# Tuning a minibinder against a DUF1840 protein

The binder covered a mixed surface on a DUF1840 domain-containing protein from Comamonadaceae: a largely hydrophobic patch of strands, bordered by loops and helices carrying polar and charged groups. All structures and binding effects described here were computed, not measured, and may be mistaken.

Target sequence: MLYKFKSKVASDVIMLEPNGRQILALWGRTGEESLRKGILLAADMPVAISALEEAIAKEEAQRAQAALEAQEKGEDTTPTGVSLRQRATPLLDMARRSMAAGKDITWGV

Starting binder, 75 residues: MSLLELFESLSKKEQKKILKKMIEIFKEIIKEGKFDEDEKEFFKEAEQIFKKDDNGNPESAFYFLTDFLIYKMNQ

Predicted starting complex, target first:
Amino acid sequence: MLYKFKSKVASDVIMLEPNGRQILALWGRTGEESLRKGILLAADMPVAISALEEAIAKEEAQRAQAALEAQEKGEDTTPTGVSLRQRATPLLDMARRSMAAGKDITWGV
Amino acid sequence: MSLLELFESLSKKEQKKILKKMIEIFKEIIKEGKFDEDEKEFFKEAEQIFKKDDNGNPESAFYFLTDFLIYKMNQ
Repeated sequence: MLYKFKSKVASDVIMLEPNGRQILALWGRTGEESLRKGILLAADMPVAISALEEAIAKEEAQRAQAALEAQEKGEDTTPTGVSLRQRATPLLDMARRSMAAGKDITWGV
Repeated sequence: MSLLELFESLSKKEQKKILKKMIEIFKEIIKEGKFDEDEKEFFKEAEQIFKKDDNGNPESAFYFLTDFLIYKMNQ
């Protein structure tokens, strides 16, 4: 149900299991053991950060297109729910701090 | 401007006040018995993280609680 990401240089980041699985998949973690527990090494932070940023940009483009189509039909364009950017922002902060300090991110341990 | 964007525009002090009220509301919802043990532990851990963060990110807490509320509303 709960994912908790930890780093020595940032506050813990928690999220619902579906959201945590989504992020771990972006980092190439799709096996049940690696979804349950794992480590993101400091050396891999640049790639992990880029993957999150690319996924955020993709979702924002998709939402912008959907909002344009809804507007053309005179439908409600008010966003609902938490975006990937909002959800991922604390984890991006953790990853950037961890990269600068040479520390790893862990989950499930 | 969405409700989330409005929250983001508030000062950290105002955000923390809103979060305290959200946490109180969640405690009342939990008393009504619709939360399982994992969900209760989830809320307890979230509250501890938000209270301990010296550099506090009220937006992180708000996004998390909003996600959790939406998840429960859809059950």

Initially, the binder's helix 3 lay against target Leu2, Lys4, Asp12 and the strand from Ile14 to Leu16. Helix 4 shared that strand and extended to target Asn19, Val82, Gln86, Arg87 and Pro90. Helix 1 met target Val82 and Gln86, and a loop reached target Ser11. All mutations below were in the binder.

## 1. S2V, L4T, S60G and Y63G

Against the starting design, this variant was predicted to bind worse. Binder Leu4 and Tyr63 had packed against target Val82 and Gln86, Ser60 had met target Pro90, and Ser2 had grazed target Pro79. The variant could not be placed reliably. Lost packing and two flexible glycines in helix 4 were plausible causes, but the mutations could not be separated.

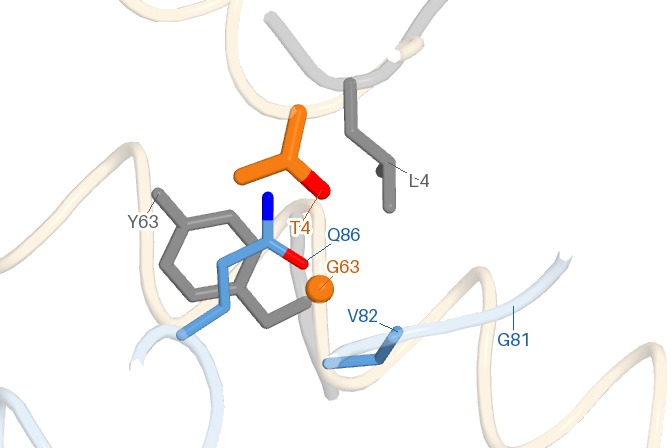
L4T and Y63G overlaid on the earlier pose near target Val82 and Gln86, with old side chains gray, new ones orange and target residues blue. Each close-up shows one of several predicted models, with close polar atoms joined by dashes; the text counts only contacts that most of the models share.

## 2. Y63E

Y63E alone produced looser predicted binding than the starting design, again without a dependable pose. The binder's tyrosine in helix 4 had offered a broad ring to target Val82 and Gln86. Glutamate probably covered that surface poorly, and its charge would be costly to bury beside a valine.

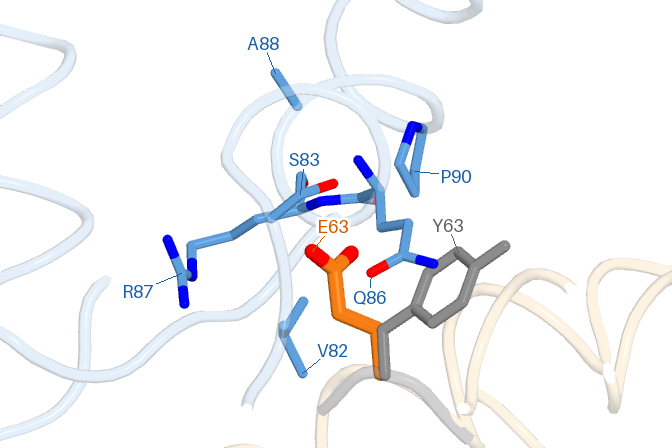
Y63E overlaid on the earlier pose near target Val82, Gln86, Arg87 and Pro90.

## 3. F68Y

With F68Y, the modelled strength of binding shrank. Binder Phe68, in helix 4, had only brushed target Leu16, yet adding a hydroxyl left the pose uncertain. So marginal a contact did not explain the loss, though the hydroxyl may have disturbed the binder's own packing.

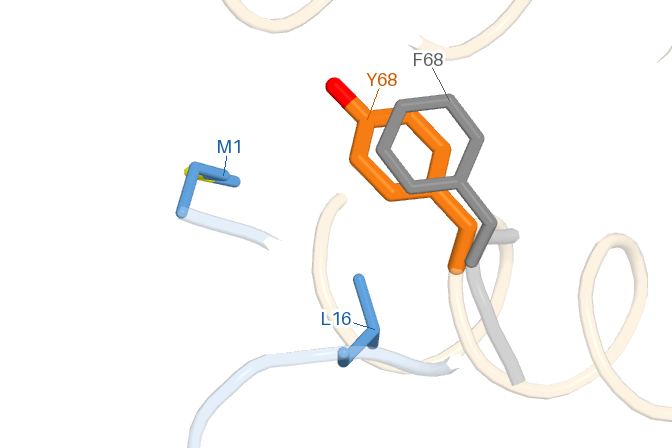
F68Y with target Met1 and Leu16.

## 4. D53S

D53S was predicted to be affinity-neutral. Binder Asp53, in the loop after helix 3, had hydrogen-bonded to target Ser11, which the shorter serine only grazed. That bond apparently contributed little, as is common where water can replace a polar partner.

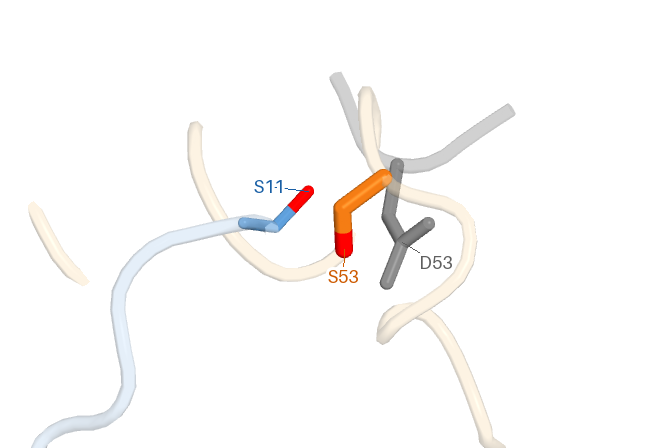
D53S beside target Ser11.

## 5. D53E

The D53E variant showed essentially unchanged predicted binding. Glutamate kept the charge at this loop position but made no lasting contact with the target, again suggesting that the bond to target Ser11 was dispensable.

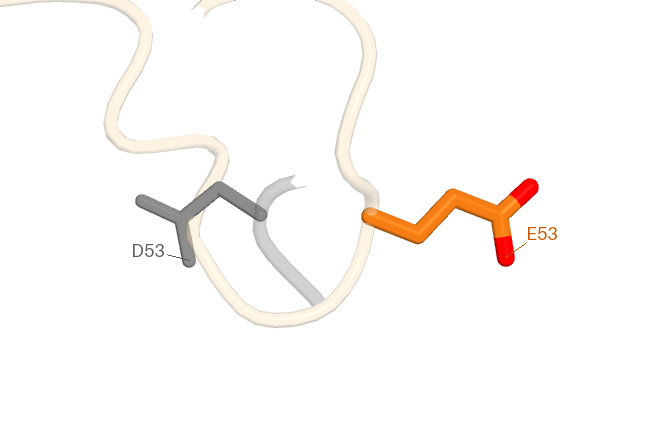
D53E with the old binder overlaid on the new pose and no target residue close enough to draw.

## 6. F42Y, S60D and Y63S

Relative to the starting design, still the best so far, this combination was computed to be worse. Binder Phe42, in helix 3, had covered target Leu2, Ile14, Met15 and Leu16, while Ser60 and Tyr63 had met the target's Pro90 and Val82 regions. No trustworthy pose emerged. Losing the Tyr63 ring was a likely contributor, given variant 2, although the new hydroxyl and charge could also have mattered.

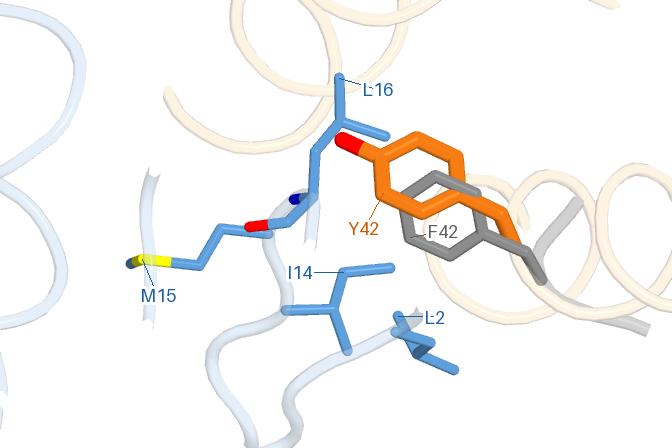
F42Y overlaid on the earlier pose against target Leu2, Ile14, Met15 and Leu16.

## 7. A46S

A46S produced predicted binding equivalent to that of the best design so far. Both alanine and serine at this helix 3 position sat at the fringe of target Ile14, so the extra hydroxyl seemingly neither helped nor interfered.

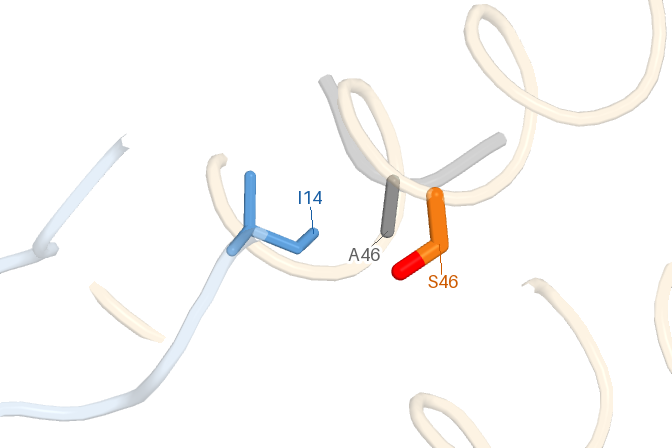
A46S beside target Ile14.

## 8. L4I, F42Q and D53Q

For this variant, predicted binding grew stronger, and it became the best design so far. Binder Ile4 kept target Val82 but lost Gln86. Gln42 left the hydrophobic strands for target Met1, while binder Phe64 gained target Leu16. Gln53 packed against target Ser11 and Asp12 and hydrogen-bonded to both the backbone and side chain of Asp12. Binder Glu45 lost its salt bridge to target Lys4, and Ile49 its contact with target Asp12.

Glutamine has roughly glutamate's reach but can donate hydrogen bonds and carries no charge, which may explain why it engaged the acidic Asp12 when glutamate had not. Its share of the gain was not isolated.

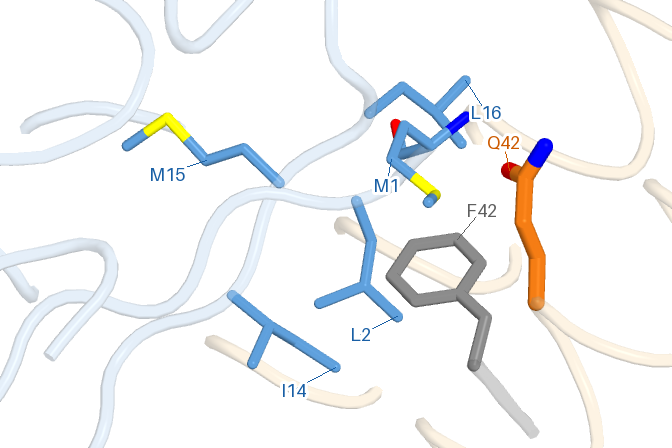
F42Q with target Met1, Leu2, Ile14, Met15 and Leu16.

## 9. I4F, E8D, E45D and F50Y

Together, these mutations were predicted to reduce affinity, and the pose became unreliable. In helix 1, binder Ile4 had met target Val82 and Glu8 had skimmed target Gln86. In helix 3, Glu45 and Phe50 had rested on target Leu2 and Ile14, respectively. Added bulk, shorter acids or the new hydroxyl could each have spoiled the fit.

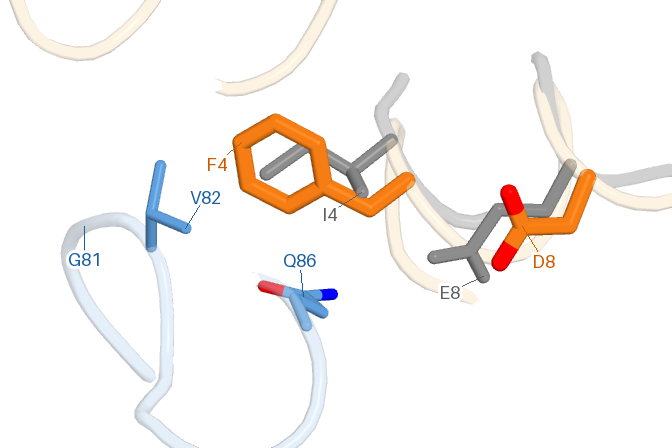
I4F and E8D near target Gly81, Val82 and Gln86.

## 10. D38E

The D38E variant showed about the same computed binding as variant 8. Binder Asp38, in helix 3, had made no persistent contact, and the longer glutamate just reached target Met1. Binder Gln42 gained target Leu2, while Gln53 stopped packing against target Asp12. The mutation was not retained.

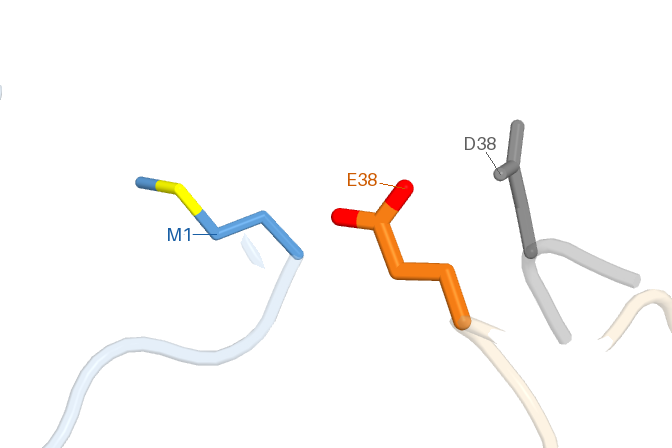
D38E near target Met1.

## 11. S60N

Compared with variant 8, S60N was predicted to be better and was carried forward. Binder Ser60, in helix 4, had packed only against target Pro90. Asparagine kept that contact, added target Val13 and hydrogen-bonded to the backbone of target Ile14. Binder Asn57 also settled against Pro90. An exposed strand backbone offers hydrogen-bonding groups in fixed positions, and the longer amide probably helped by reaching one.

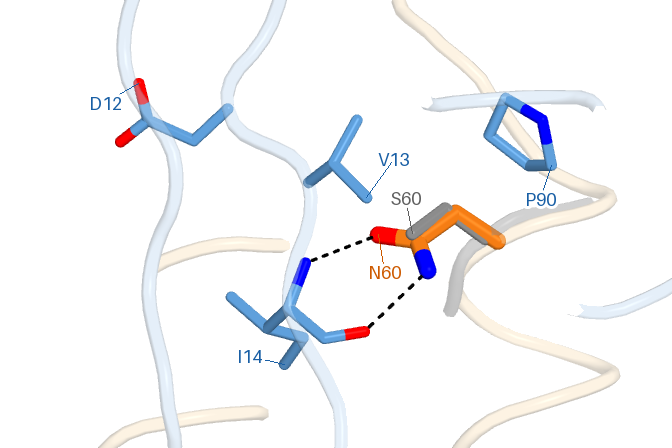
S60N with target Val13, Ile14 and Pro90.

## 12. D38Q, E45D, N57D and D67E

These mutations produced looser modelled binding than variant 11. Binder Gln38 only grazed target Met1, Asp45 drew back from target Leu2, and Asp57 loosened the loop's contact with target Pro90. Glu67, in helix 4, preserved aspartate's hydrogen bond to target Asn19, salt bridge to Arg87 and packing against Val82, but lost Leu16. The decline may have reflected several small losses of packing.

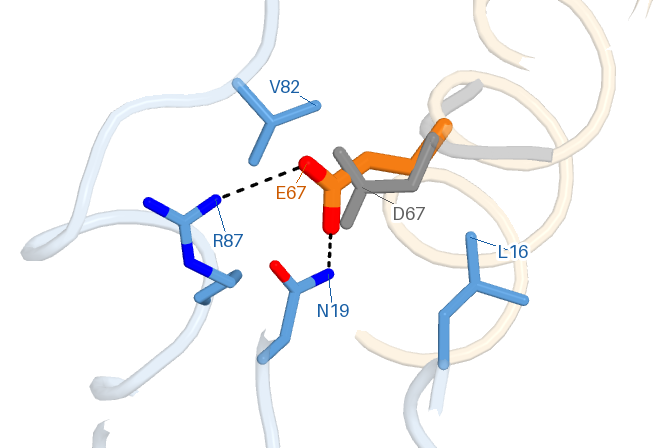
D67E among target Leu16, Asn19, Val82 and Arg87.

## 13. E45Q, F50L, Q53Y and G56P

Here the predicted strength of binding fell below that of the best design so far. Binder Gln45 scarcely reached target Leu2, and Leu50 lost phenylalanine's contact with target Ile14. Tyr53 lay against target Asp12 but gave up its backbone hydrogen bond and the contact with Ser11. Binder Pro56 met Ser11 more closely than glycine had, while Tyr63 lost a contact with target Pro90. The missing bond or a stiffer loop could have contributed.

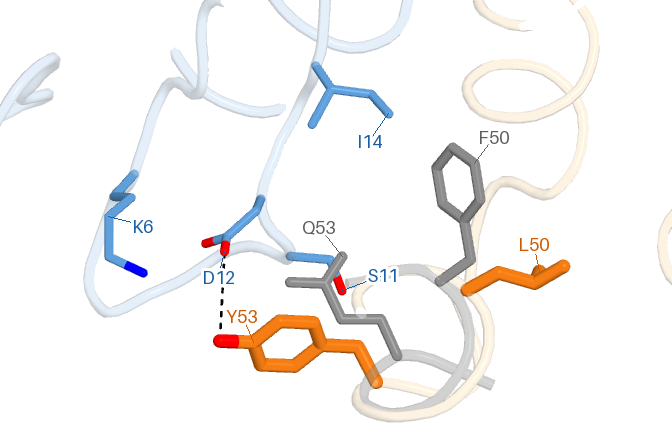
Q53Y and F50L near target Ser11, Asp12 and Ile14.

## 14. E8D, E45F and F64W

This set was computed to be affinity-reducing. Binder Asp8 lost the hydrogen bond that Glu8 had made to target Gln86, while Phe45 maintained packing against target Leu2. In helix 4, Trp64 still covered target Ile14, Met15 and Leu16 but, unlike phenylalanine, missed Leu2. The larger ring may have fitted less well, though it was never tested alone.

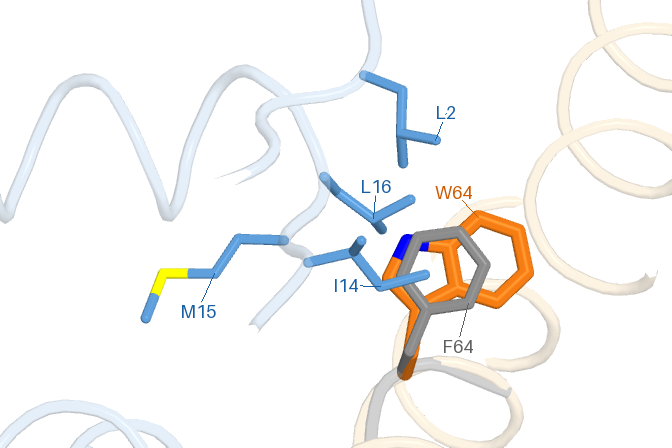
F64W against target Leu2, Ile14, Met15 and Leu16.

## 15. E24K

The E24K variant showed no appreciable change in predicted binding. Neither residue at this helix 2 position held a contact with the target, which was consistent with a tolerated charge reversal away from the interface.

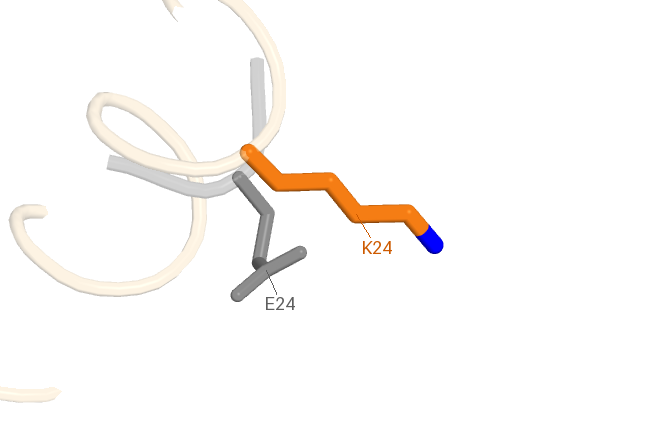
E24K, with no target residue close enough to draw.

## 16. A61I

Against variant 11, A61I was predicted to be far better, making it the best design so far. The contacts did not explain this. Neither alanine nor isoleucine at this helix 4 position engaged the target, and binder Ile4, Ile49 and Phe50 lost contacts with target Gln86, Lys4 and Ile14, respectively. The larger hydrophobic side chain may have improved packing within the binder and steadied the helix carrying Asn60, Tyr63 and Phe64.

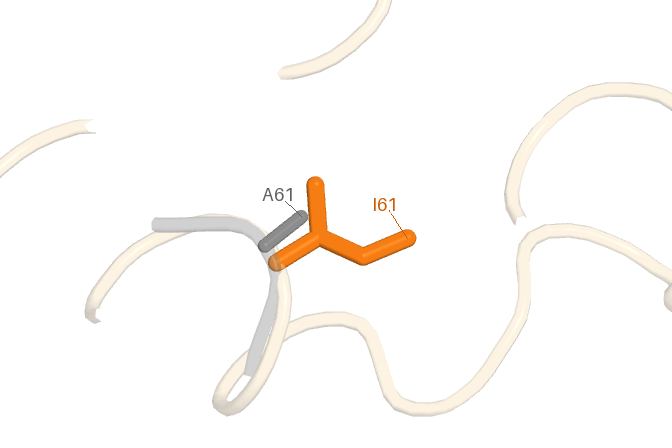
A61I, with no target residue near enough to show.

## 17. I4V, E24K and E45I

These mutations gave predicted binding comparable to variant 16 and were not kept. Binder Val4 met target Gln86 instead of Val82, Lys24 stayed clear of the target, and Tyr63 regained target Pro90. Binder Glu45 had re-formed its salt bridge with target Lys4 in the best design so far; isoleucine sacrificed it but still packed against target Leu2. The charge pair therefore seemed optional.

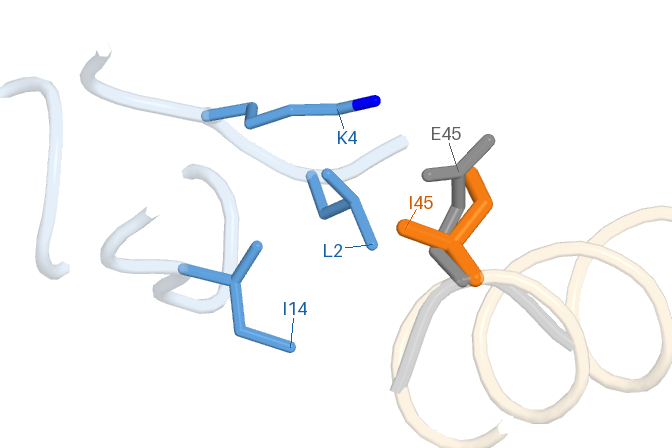
E45I with target Leu2, Lys4 and Ile14.

## 18. L10A, F43I, E45T and E47D

For this variant, modelled binding strengthened relative to variant 16, and all four mutations were kept. Binder position 10, in a loop, and positions 43 and 47, in helix 3, made no lasting target contact before or after. Thr45 stayed against target Leu2 without the salt bridge to Lys4, and binder Ile4 lost target Val82. These contacts did not account for the gain, which may have arisen within the binder and could not be assigned to one mutation.

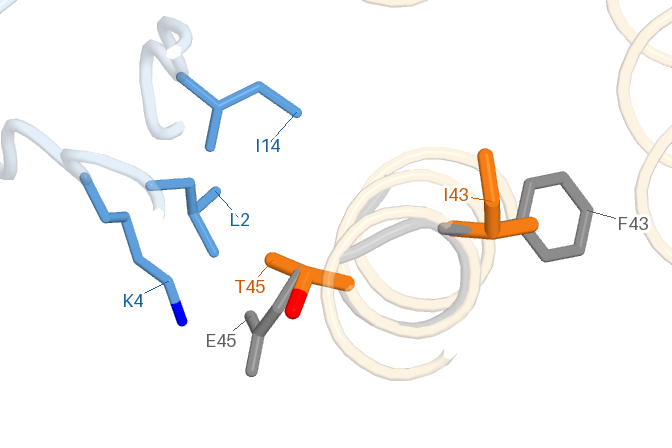
E45T and F43I with target Leu2, Lys4 and Ile14.

## The resulting design

Variant 18 was the best overall, with a confidently modelled interface and far better predicted binding than the start. It carried L4I, L10A, F42Q, F43I, E45T, E47D, D53Q, S60N and A61I.

Final sequence: MSLIELFESASKKEQKKILKKMIEIFKEIIKEGKFDEDEKEQIKTADQIFKKQDNGNPENIFYFLTDFLIYKMNQ

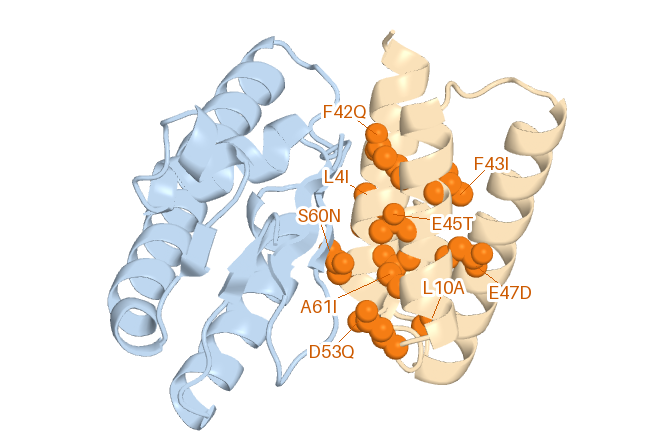
The final complex, with the target pale blue, the binder pale orange and side chains that differ from the start as orange spheres.

## What this target wants from a binder

The predictions favored an interface centered on the binder's helix 4. Phe64 covered target Leu2 and Ile14 through Leu16, while Tyr63 covered target Val82 and Gln86, with Thr66 also against Val82. Asp67 supplied a short acid for target Asn19 and Arg87.

At the edges, they favored neutral amides able to reach the target's backbone: Asn60 for Ile14 and, with less direct evidence, Gln53 for Asp12. Binder Ile49 and Thr45 added packing against target Ile14 and Leu2, respectively, and Glu8 bonded to target Gln86. Behind the interface, isoleucine at binder position 61 brought the largest predicted step.

The clearest substitutions to avoid were glutamate at binder position 63 and tyrosine at 68. Glycine or serine at 63, tryptophan at 64 and aspartate at 8 or 45 were also suspect, though seen only in combinations. The predictions required neither an aromatic ring at binder position 42 nor a salt bridge to target Lys4.